User: What chemical problem does this site on kinesin light chain from Rotaria pose for an 87-residue minibinder?

Target: MALVIFQKHRPLDHPDLGIAHNSIGSVYGSLGEHDLAMEHFNLSLKIYKKSLPPEHPHVAMTLENMGLAHEDNDDLEQALVFYKKAASIFRHCLPLTHPRVIEIESDVQRILSSLK

Starting binder: SSERFEGLSREEKEARAREAIEEIAEIIETAGDGFSPEQTAEYFDLQDEVAELVEVDPELLDYLERLGSPYVDKGYILKRVRRKLAQ

Folding the sequences together gives this model.
Amino acid sequence: MALVIFQKHRPLDHPDLGIAHNSIGSVYGSLGEHDLAMEHFNLSLKIYKKSLPPEHPHVAMTLENMGLAHEDNDDLEQALVFYKKAASIFRHCLPLTHPRVIEIESDVQRILSSLK
Amino acid sequence: SSERFEGLSREEKEARAREAIEEIAEIIETAGDGFSPEQTAEYFDLQDEVAELVEVDPELLDYLERLGSPYVDKGYILKRVRRKLAQ
């Protein structure tokens, strides 16, 4: 399993461990295990806070995955919070015409429409 | 859509996914804690390529699980696949 291998060869705060936790969180989210998914996403962000600048692409990816997990759990207000945070970082680090920027902005607008 | 990969065999799609994942890993390893704008764009283009391959051939998810790489954005891939199926 990827997390066990990375823990054997990396310090606990190495960015690769943050990436691994994000991946595990996404798997738990797809299984409907919302609390476990959020636990791993939060571990990922904690590691990133120690090792990466706050507007790093990896931070945006985890925030987007947290938004998706909240949307799947029907927590639309929380999904919006996380999608907006991810969108802000994507706009910072990618051209505004990049498909990822266009897609996350569309997600923000879709959730906003659903809340009205 | 993901039309650029529909003519490939399963083996060719697996090779493309493996190559993309290796390039993702190389960007992470060489960039350290800061991606250049060019590395950032390439990184997400590669993640999108893997997602498009899975959109064309969802059984590639089994292949990706066997590879065990943490560098693939599985949450984003599943988002893309679900949206494709909803069409």
């Amino acid at each position: 399993m990827a997390l066990v291998i990375f823990q054997k060869h990396r310090p606990l705060d190495h960015p690769d461990l943050g990436i691994a936790h994000n991946s595990i969180g996404s798997v738990y989210g797809s299984l409907g295990e919302h609390d476990l998914a959020m636990e791993h996403f939060n571990l990922s962000l904690k590691i990133y806070k120690k090792s990466l600048p706050p507007e790093h692409p990896h931070v945006a990816m985890t925030l987007e995955n947290m938004g998706l997990a909240h949307e799947d759990n029907d927590d639309l207000e929380q999904a919006l919070v996380f999608y907006k945070k991810a969108a802000s970082i994507f706009r910072h680090c990618l051209p505004l015409t990049h498909p990822r920027v266009i897609e996350i902005e569309s997600d923000v607008q879709r959730i906003l429409s659903s809340l009205k | 859509s993901s039309e650029r990969f529909e003519g490939l065999s399963r083996e060719e799609k697996e090779a493309r996914a493996r190559e993309a994942i290796e390039e993702i890993a190389e960007i992470i390893e060489t960039a350290g804690d800061g991606f250049s704008p060019e590395q950032t764009a390439e990184y997400f283009d590669l993640q999108d390529e893997v997602a498009e391959l899975v959109e064309v051939d969802p059984e590639l998810l089994d292949y990706l699980e066997r590879l065990g790489s943490p560098y693939v954005d599985k949450g984003y891939i599943l988002k893309r696949v679900r949206r494709k199926l909803a069409q």

Advisor: The binder must cover a mixed, largely helical surface. Nonpolar target residues such as I19, P57, M61, F90 and L94 lie alongside serines and charged residues such as E64, R100, E103 and D107. Burying the nonpolar ones is generally favorable, whereas burying a polar group costs energy unless it finds a partner. Every structure and binding outcome here is a computational prediction, not a measurement.

Each step makes replacements in the binder and is compared with the parent, the best design so far.

User: How does I28H+K74Y alter recognition of the target?

Advisor: Predicted recognition worsens. In binder helix 2, I28 packs against target I19 and H58; histidine hydrogen-bonds to H58 but leaves I19. In helix 5, tyrosine loses K74's hydrogen bond to target S23, although the binder's V72 backbone picks one up. The new polar contacts apparently do not repay the losses.

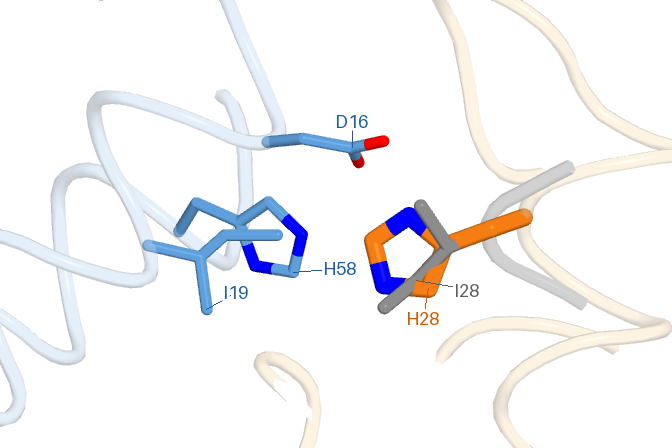
I28H near target D16, I19 and H58, with the old side chain gray, the new one orange and target residues blue. Throughout, dashed lines are the polar contacts of just the one model drawn; some don't hold up in repeat predictions, and the text doesn't count them.

User: Is F44Y+D48E+Y76H worth pursuing for binding?

Advisor: No, it is predicted to bind far worse, with no reliable pose. In the parent's helix 3, F44 nestles among target P57, M61, F90, L94 and R100, while D48 pairs with R100. On helix 5, Y76 lies against target R100 and hydrogen-bonds to E103. All the replacements disturb that neighborhood, so none can be singled out.

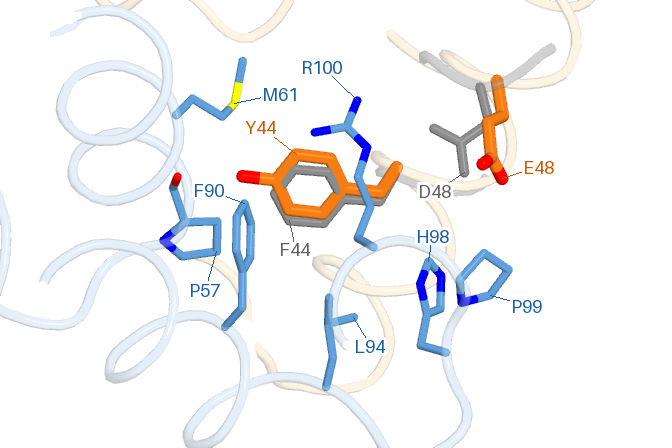
F44Y and D48E overlaid on the parent's pose, near target M61, F90 and R100.

User: Does I28V+Y43A hold onto the target as well as the parent?

Advisor: No, its modelled hold is weaker. Valine keeps target H58 but gives up I19, which binder P70 now touches. Alanine in helix 3 cannot reach target H58 and M61, both covered by Y43. Losing that broad ring is a plausible cost.

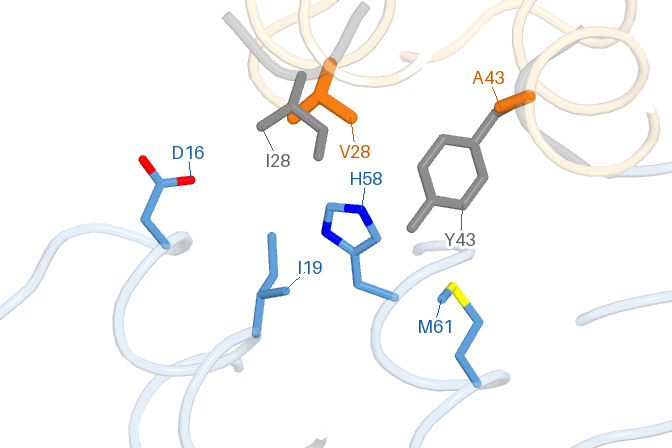
I28V and Y43A beside target I19, H58 and M61.

User: What does D73L+Y76D+L78T do to recognition?

Advisor: Predicted recognition is far worse, and the binder shifts. In the loop before helix 5, leucine keeps D73's contact with target M61 but cannot reproduce its bonds to N65 and R100. Aspartate at 76 pairs with target R100 but loses E103, and threonine gives up L78's faint touch on target S30. The new salt bridge seems a poor substitute for the old network.

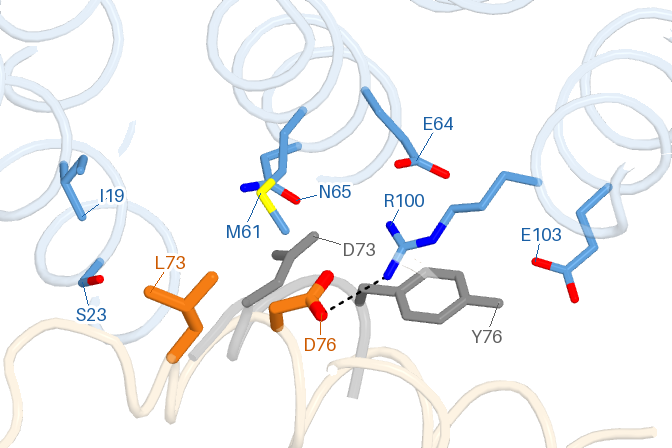
Y76D and D73L near target M61, N65, R100 and E103.

User: Is D48Q+G75L worth pursuing?

Advisor: Yes, it is predicted to bind better and becomes the parent. G75, in helix 5, only grazes the target. Leucine fills the space among target S26, G29, N65, L68 and A69, and the backbones of binder residues 74 and 75 hydrogen-bond to S26. Glutamine gives up D48's salt bridge to target R100. Filling the hollow probably drives the gain, though the replacements are not separated.

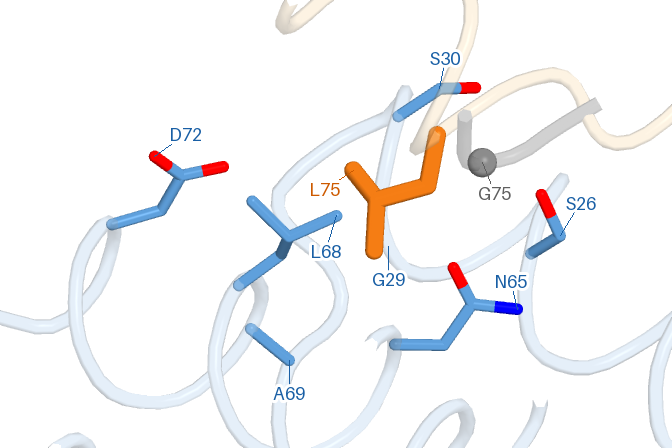
G75L among target S26, G29, N65, L68 and A69.

User: Does E14R+V54L+K79R hold on as well as this new parent?

Advisor: No, predicted binding is far weaker, without a dependable pose. E14 in helix 2 and V54 in helix 3 have no lasting target contacts. K79 in helix 5 pairs with target E64, E103 and D107 and rests on L68. Arginine keeps that charge, so the contacts do not explain the drop.

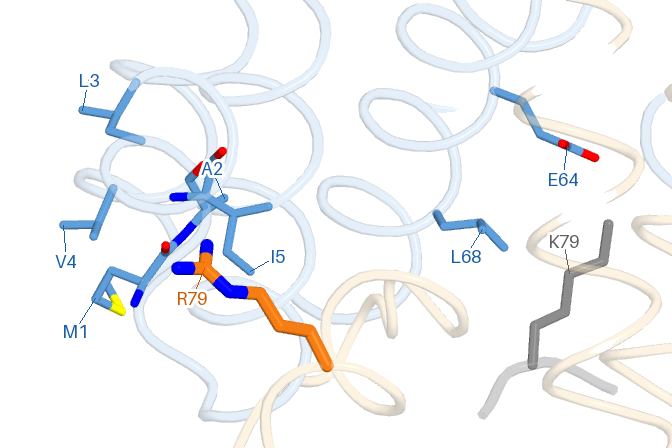
K79R overlaid on the parent's pose, near target E64 and L68.

User: How does E65R+Y76R alter recognition?

Advisor: Recognition is far worse in the prediction, and no convincing pose emerges. Binder E65, in helix 4, makes no persistent contact, while Y76 packs and hydrogen-bonds with target R100 and E103. Arginine could complement E103, but it may repel R100 and lacks the aromatic ring.

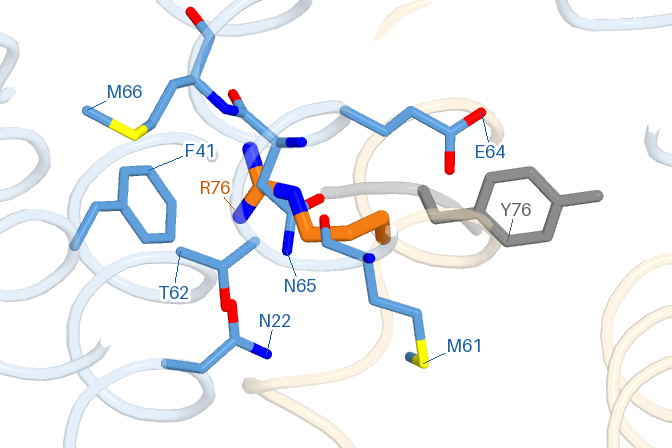
Y76R overlaid on the parent's pose, near target M61, E64 and N65.

User: Is E29L+D33S worth pursuing?

Advisor: Not for binding, which is predicted to stay about the same, so the parent remains. Leucine in helix 2 merely brushes target R10. In the following loop, serine trades D33's packing on target L52 and backbone bond to H56 for glancing contacts. This edge of the interface appears tolerant.

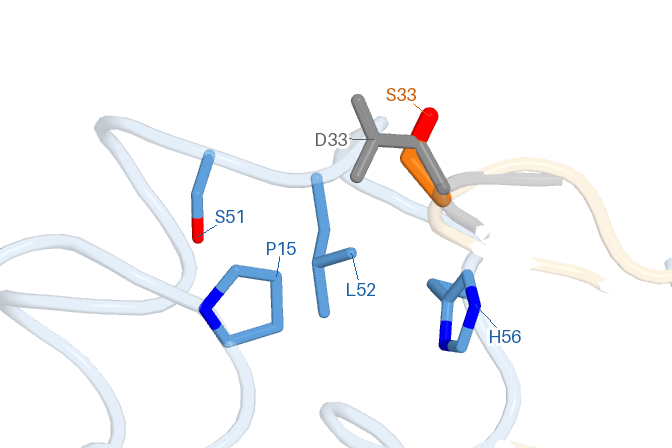
D33S near target S51, L52 and H56.

User: Does F35L+Y76L hold on as well?

Advisor: No, the computed hold is far weaker. Loop residue F35 covers target H56 and P57, whereas leucine reaches only P57. Leucine at 76 loses the hydrogen bonds to target R100 and E103 and scarcely meets the surface. Nonpolar character alone does not seem to replace this pair of rings.

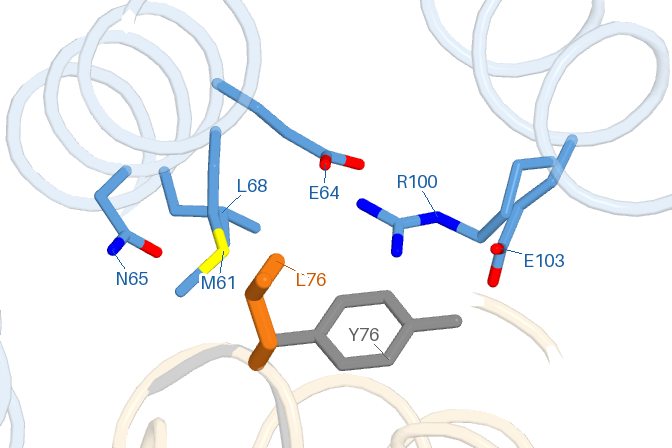
Y76L near target E64, L68, R100 and E103.

User: How does D33H+G68M+D73Y change recognition?

Advisor: Predicted recognition worsens and the pose moves. Among these loop replacements, histidine touches target P15 and L52 but loses the backbone bond to H56, and methionine finds no lasting partner. Tyrosine forfeits D73's hydrogen bonds to target S26 and N65, suggesting that a small polar group fits there better.

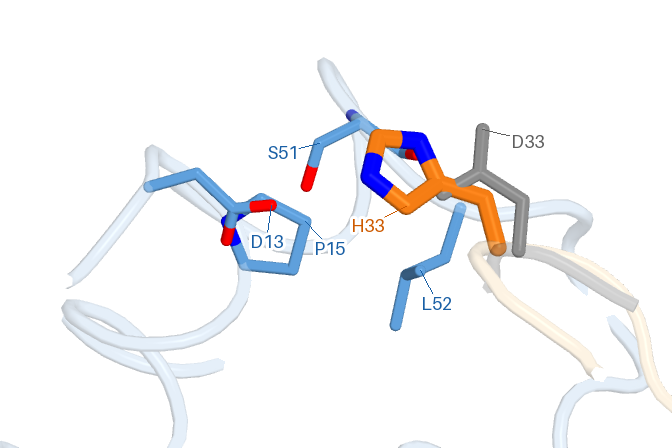
D33H near target P15, S51 and L52.

User: Is D33W+P70N+D73V worth pursuing?

Advisor: No, it is expected to bind far worse. Tryptophan spreads over target P15, I19, L52, H56 and H58, but the binder shifts. Asparagine loses loop residue P70's packing on target A2 and F6, valine loses D73's contacts, and binder Y43 leaves target M61. A larger local contact may be of little use when the rest slips.

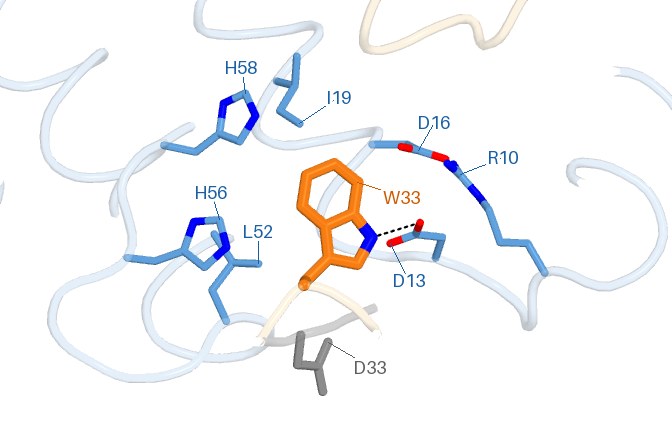
D33W near target I19, L52, H56 and H58.

User: Does K74I+L75G hold on as well?

Advisor: No, its predicted hold is weaker. Glycine empties the hollow between target S26 and L68, and isoleucine only skims the surface where K74 packs on target V27 and S30. The backbone bonds to target S26 vanish too. This fits a role for L75, although position 74 also changes.

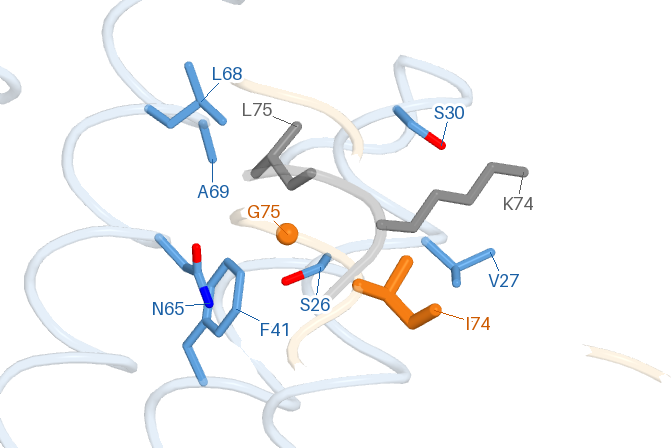
L75G and K74I near target S26, V27, S30 and L68.

User: How does A41Y+Y76E affect recognition?

Advisor: Modelled recognition is far worse, with no trustworthy pose. A41 in helix 3 sits just within reach of target L94 and H98, where tyrosine might crowd them. Glutamate at 76 removes the ring and could repel target E103. Either may contribute.

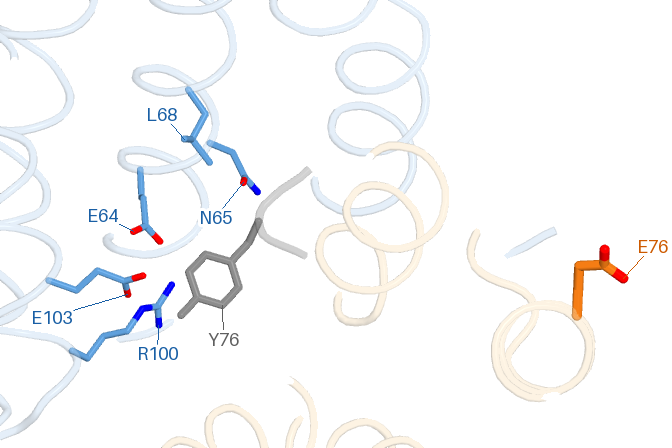
Y76E overlaid on the parent's pose, near target E64, R100 and E103.

User: Is I28V+A41V+L85Q worth pursuing?

Advisor: Yes, predicted binding improves, and this becomes the parent. Valine at 41 reaches target P95, adding nonpolar contact. Valine at 28 draws back from target I19 and H58, while binder P70 settles on I19. Position 85, in helix 5, stays off the interface. Credit cannot be assigned, but I28V's presence here points toward Y43A as the earlier liability.

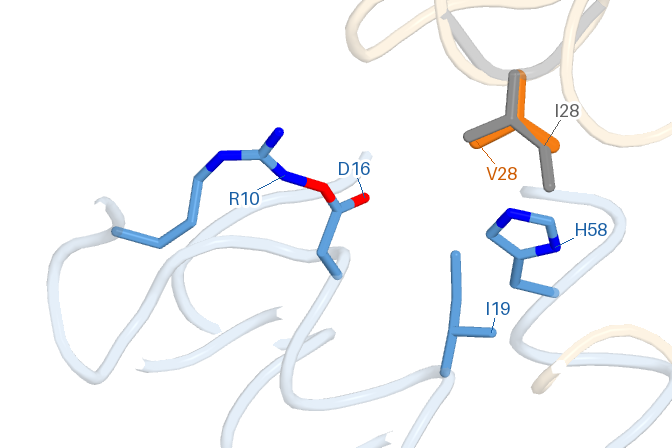
I28V near target D16, I19 and H58.

User: Does V41A+K79A hold on as well as that parent?

Advisor: Yes, about as well by prediction, and the parent is kept. Position 41 loses target P95, and position 79 loses its salt bridges to target E103 and D107 while still touching L68. Binder R83 gains a bridge to target E71, and L75 reaches target F41. These may compensate, or the lost contacts may be worth little.

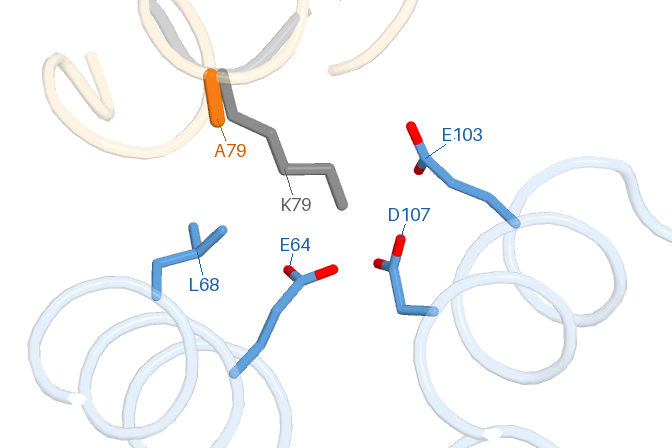
K79A near target E64, L68, E103 and D107.

User: How does Y76V+R82L alter recognition?

Advisor: It is predicted to be far worse, and the pose becomes uncertain. Valine is too short to mimic Y76 across target E64, R100 and E103, and it lacks the hydroxyl. Leucine cannot form the salt bridge from R82, in helix 5, to target D72. Both remove polar partners from an acidic stretch.

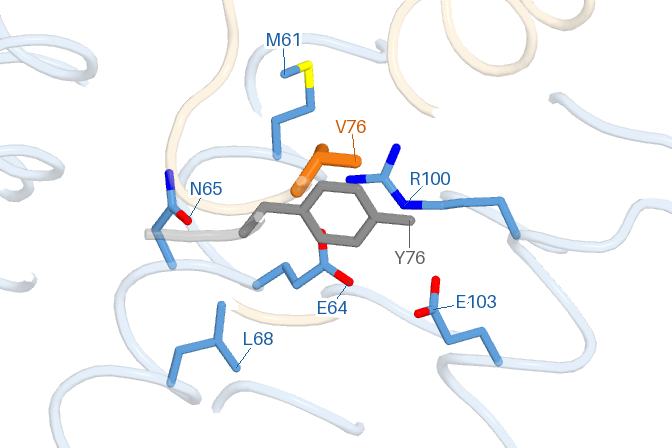
Y76V overlaid on the parent's pose, near target E64, R100 and E103.

User: Is Y43F+F44Y+Y76H worth pursuing?

Advisor: No, computed binding is worse, though the rings stay engaged. F43 keeps target H58 and M61 and adds P57, while Y44 keeps its pocket and hydrogen-bonds to the P57 backbone. H76 retains target R100 and E103 but loses E64. Binder D73 swaps its bonds to target S26 and N65 for a bridge to R100, and K74's backbone releases S26. That rearrangement may be the cost.

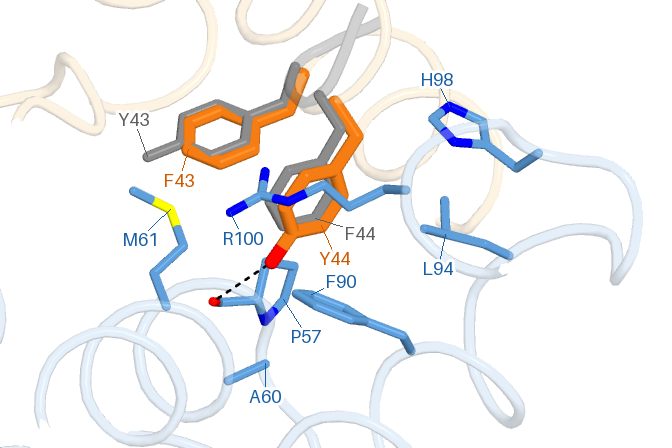
F44Y and Y43F near target P57, M61, F90 and L94.

User: Does V50L+K74E+L75G hold on as well?

Advisor: No, it is predicted to hold less well. Position 50, in helix 3, stays clear of the target. Glutamate only grazes target V27, glycine again vacates the hollow, and the backbone bonds to target S26 disappear. A similar result with a different residue at 74 strengthens the case for L75.

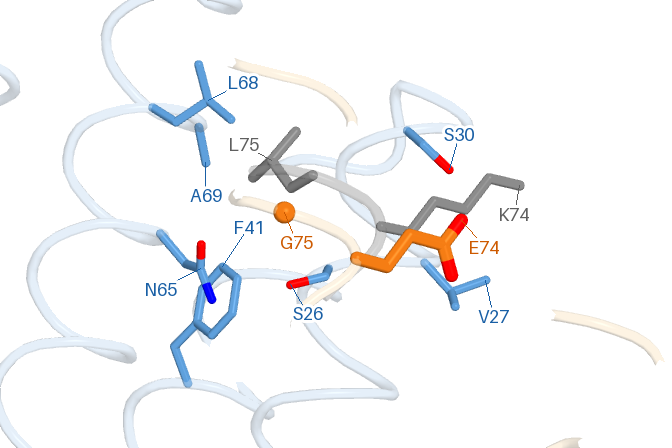
L75G and K74E near target S26, V27, S30 and L68.

User: Which design comes out best?

Advisor: The one carrying I28V+A41V+D48Q+G75L+L85Q. It is predicted to bind far better than the start, with a confidently modelled interface.

Final binder: SSERFEGLSREEKEARAREAIEEIAEIVETAGDGFSPEQTVEYFDLQQEVAELVEVDPELLDYLERLGSPYVDKLYILKRVRRKQAQ

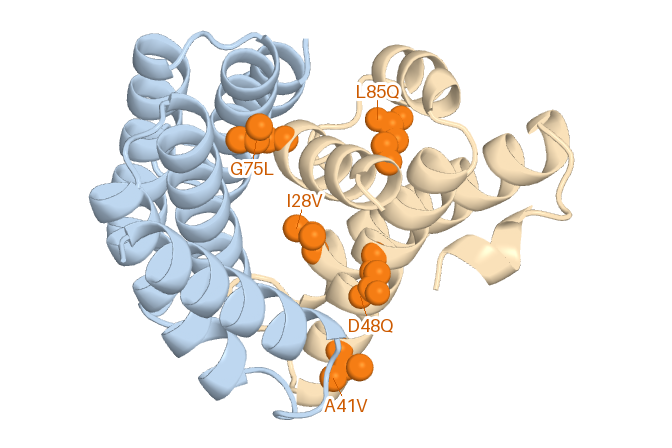
The final complex, with the target pale blue, the binder pale orange and side chains that differ from the start as orange spheres.

User: So what does this target want from a binder?

Advisor: The predictions favor aromatic rings at binder positions 35, 43 and 44, covering the target patch from H56 to M61 and, through F44, reaching F90 and L94. They favor leucine at 75 in the hollow between target S26 and L68. Beside it, K74 lies over target V27 and S30, and the small, polar D73 hydrogen-bonds to target S26 and N65. They also favor tyrosine at 76, offering a flat ring to target R100 and a hydroxyl to E103. Every variant without it fares worse, though each carries other replacements too.

Charge pairing looks less decisive, since predicted binding survives losing the salt bridges of binder D48 or K79. The predictions argue against glycine at 75, stripping the interface rings, and bulky or nonpolar residues at 73. Because the replacements come in groups, these single-position preferences remain inferences.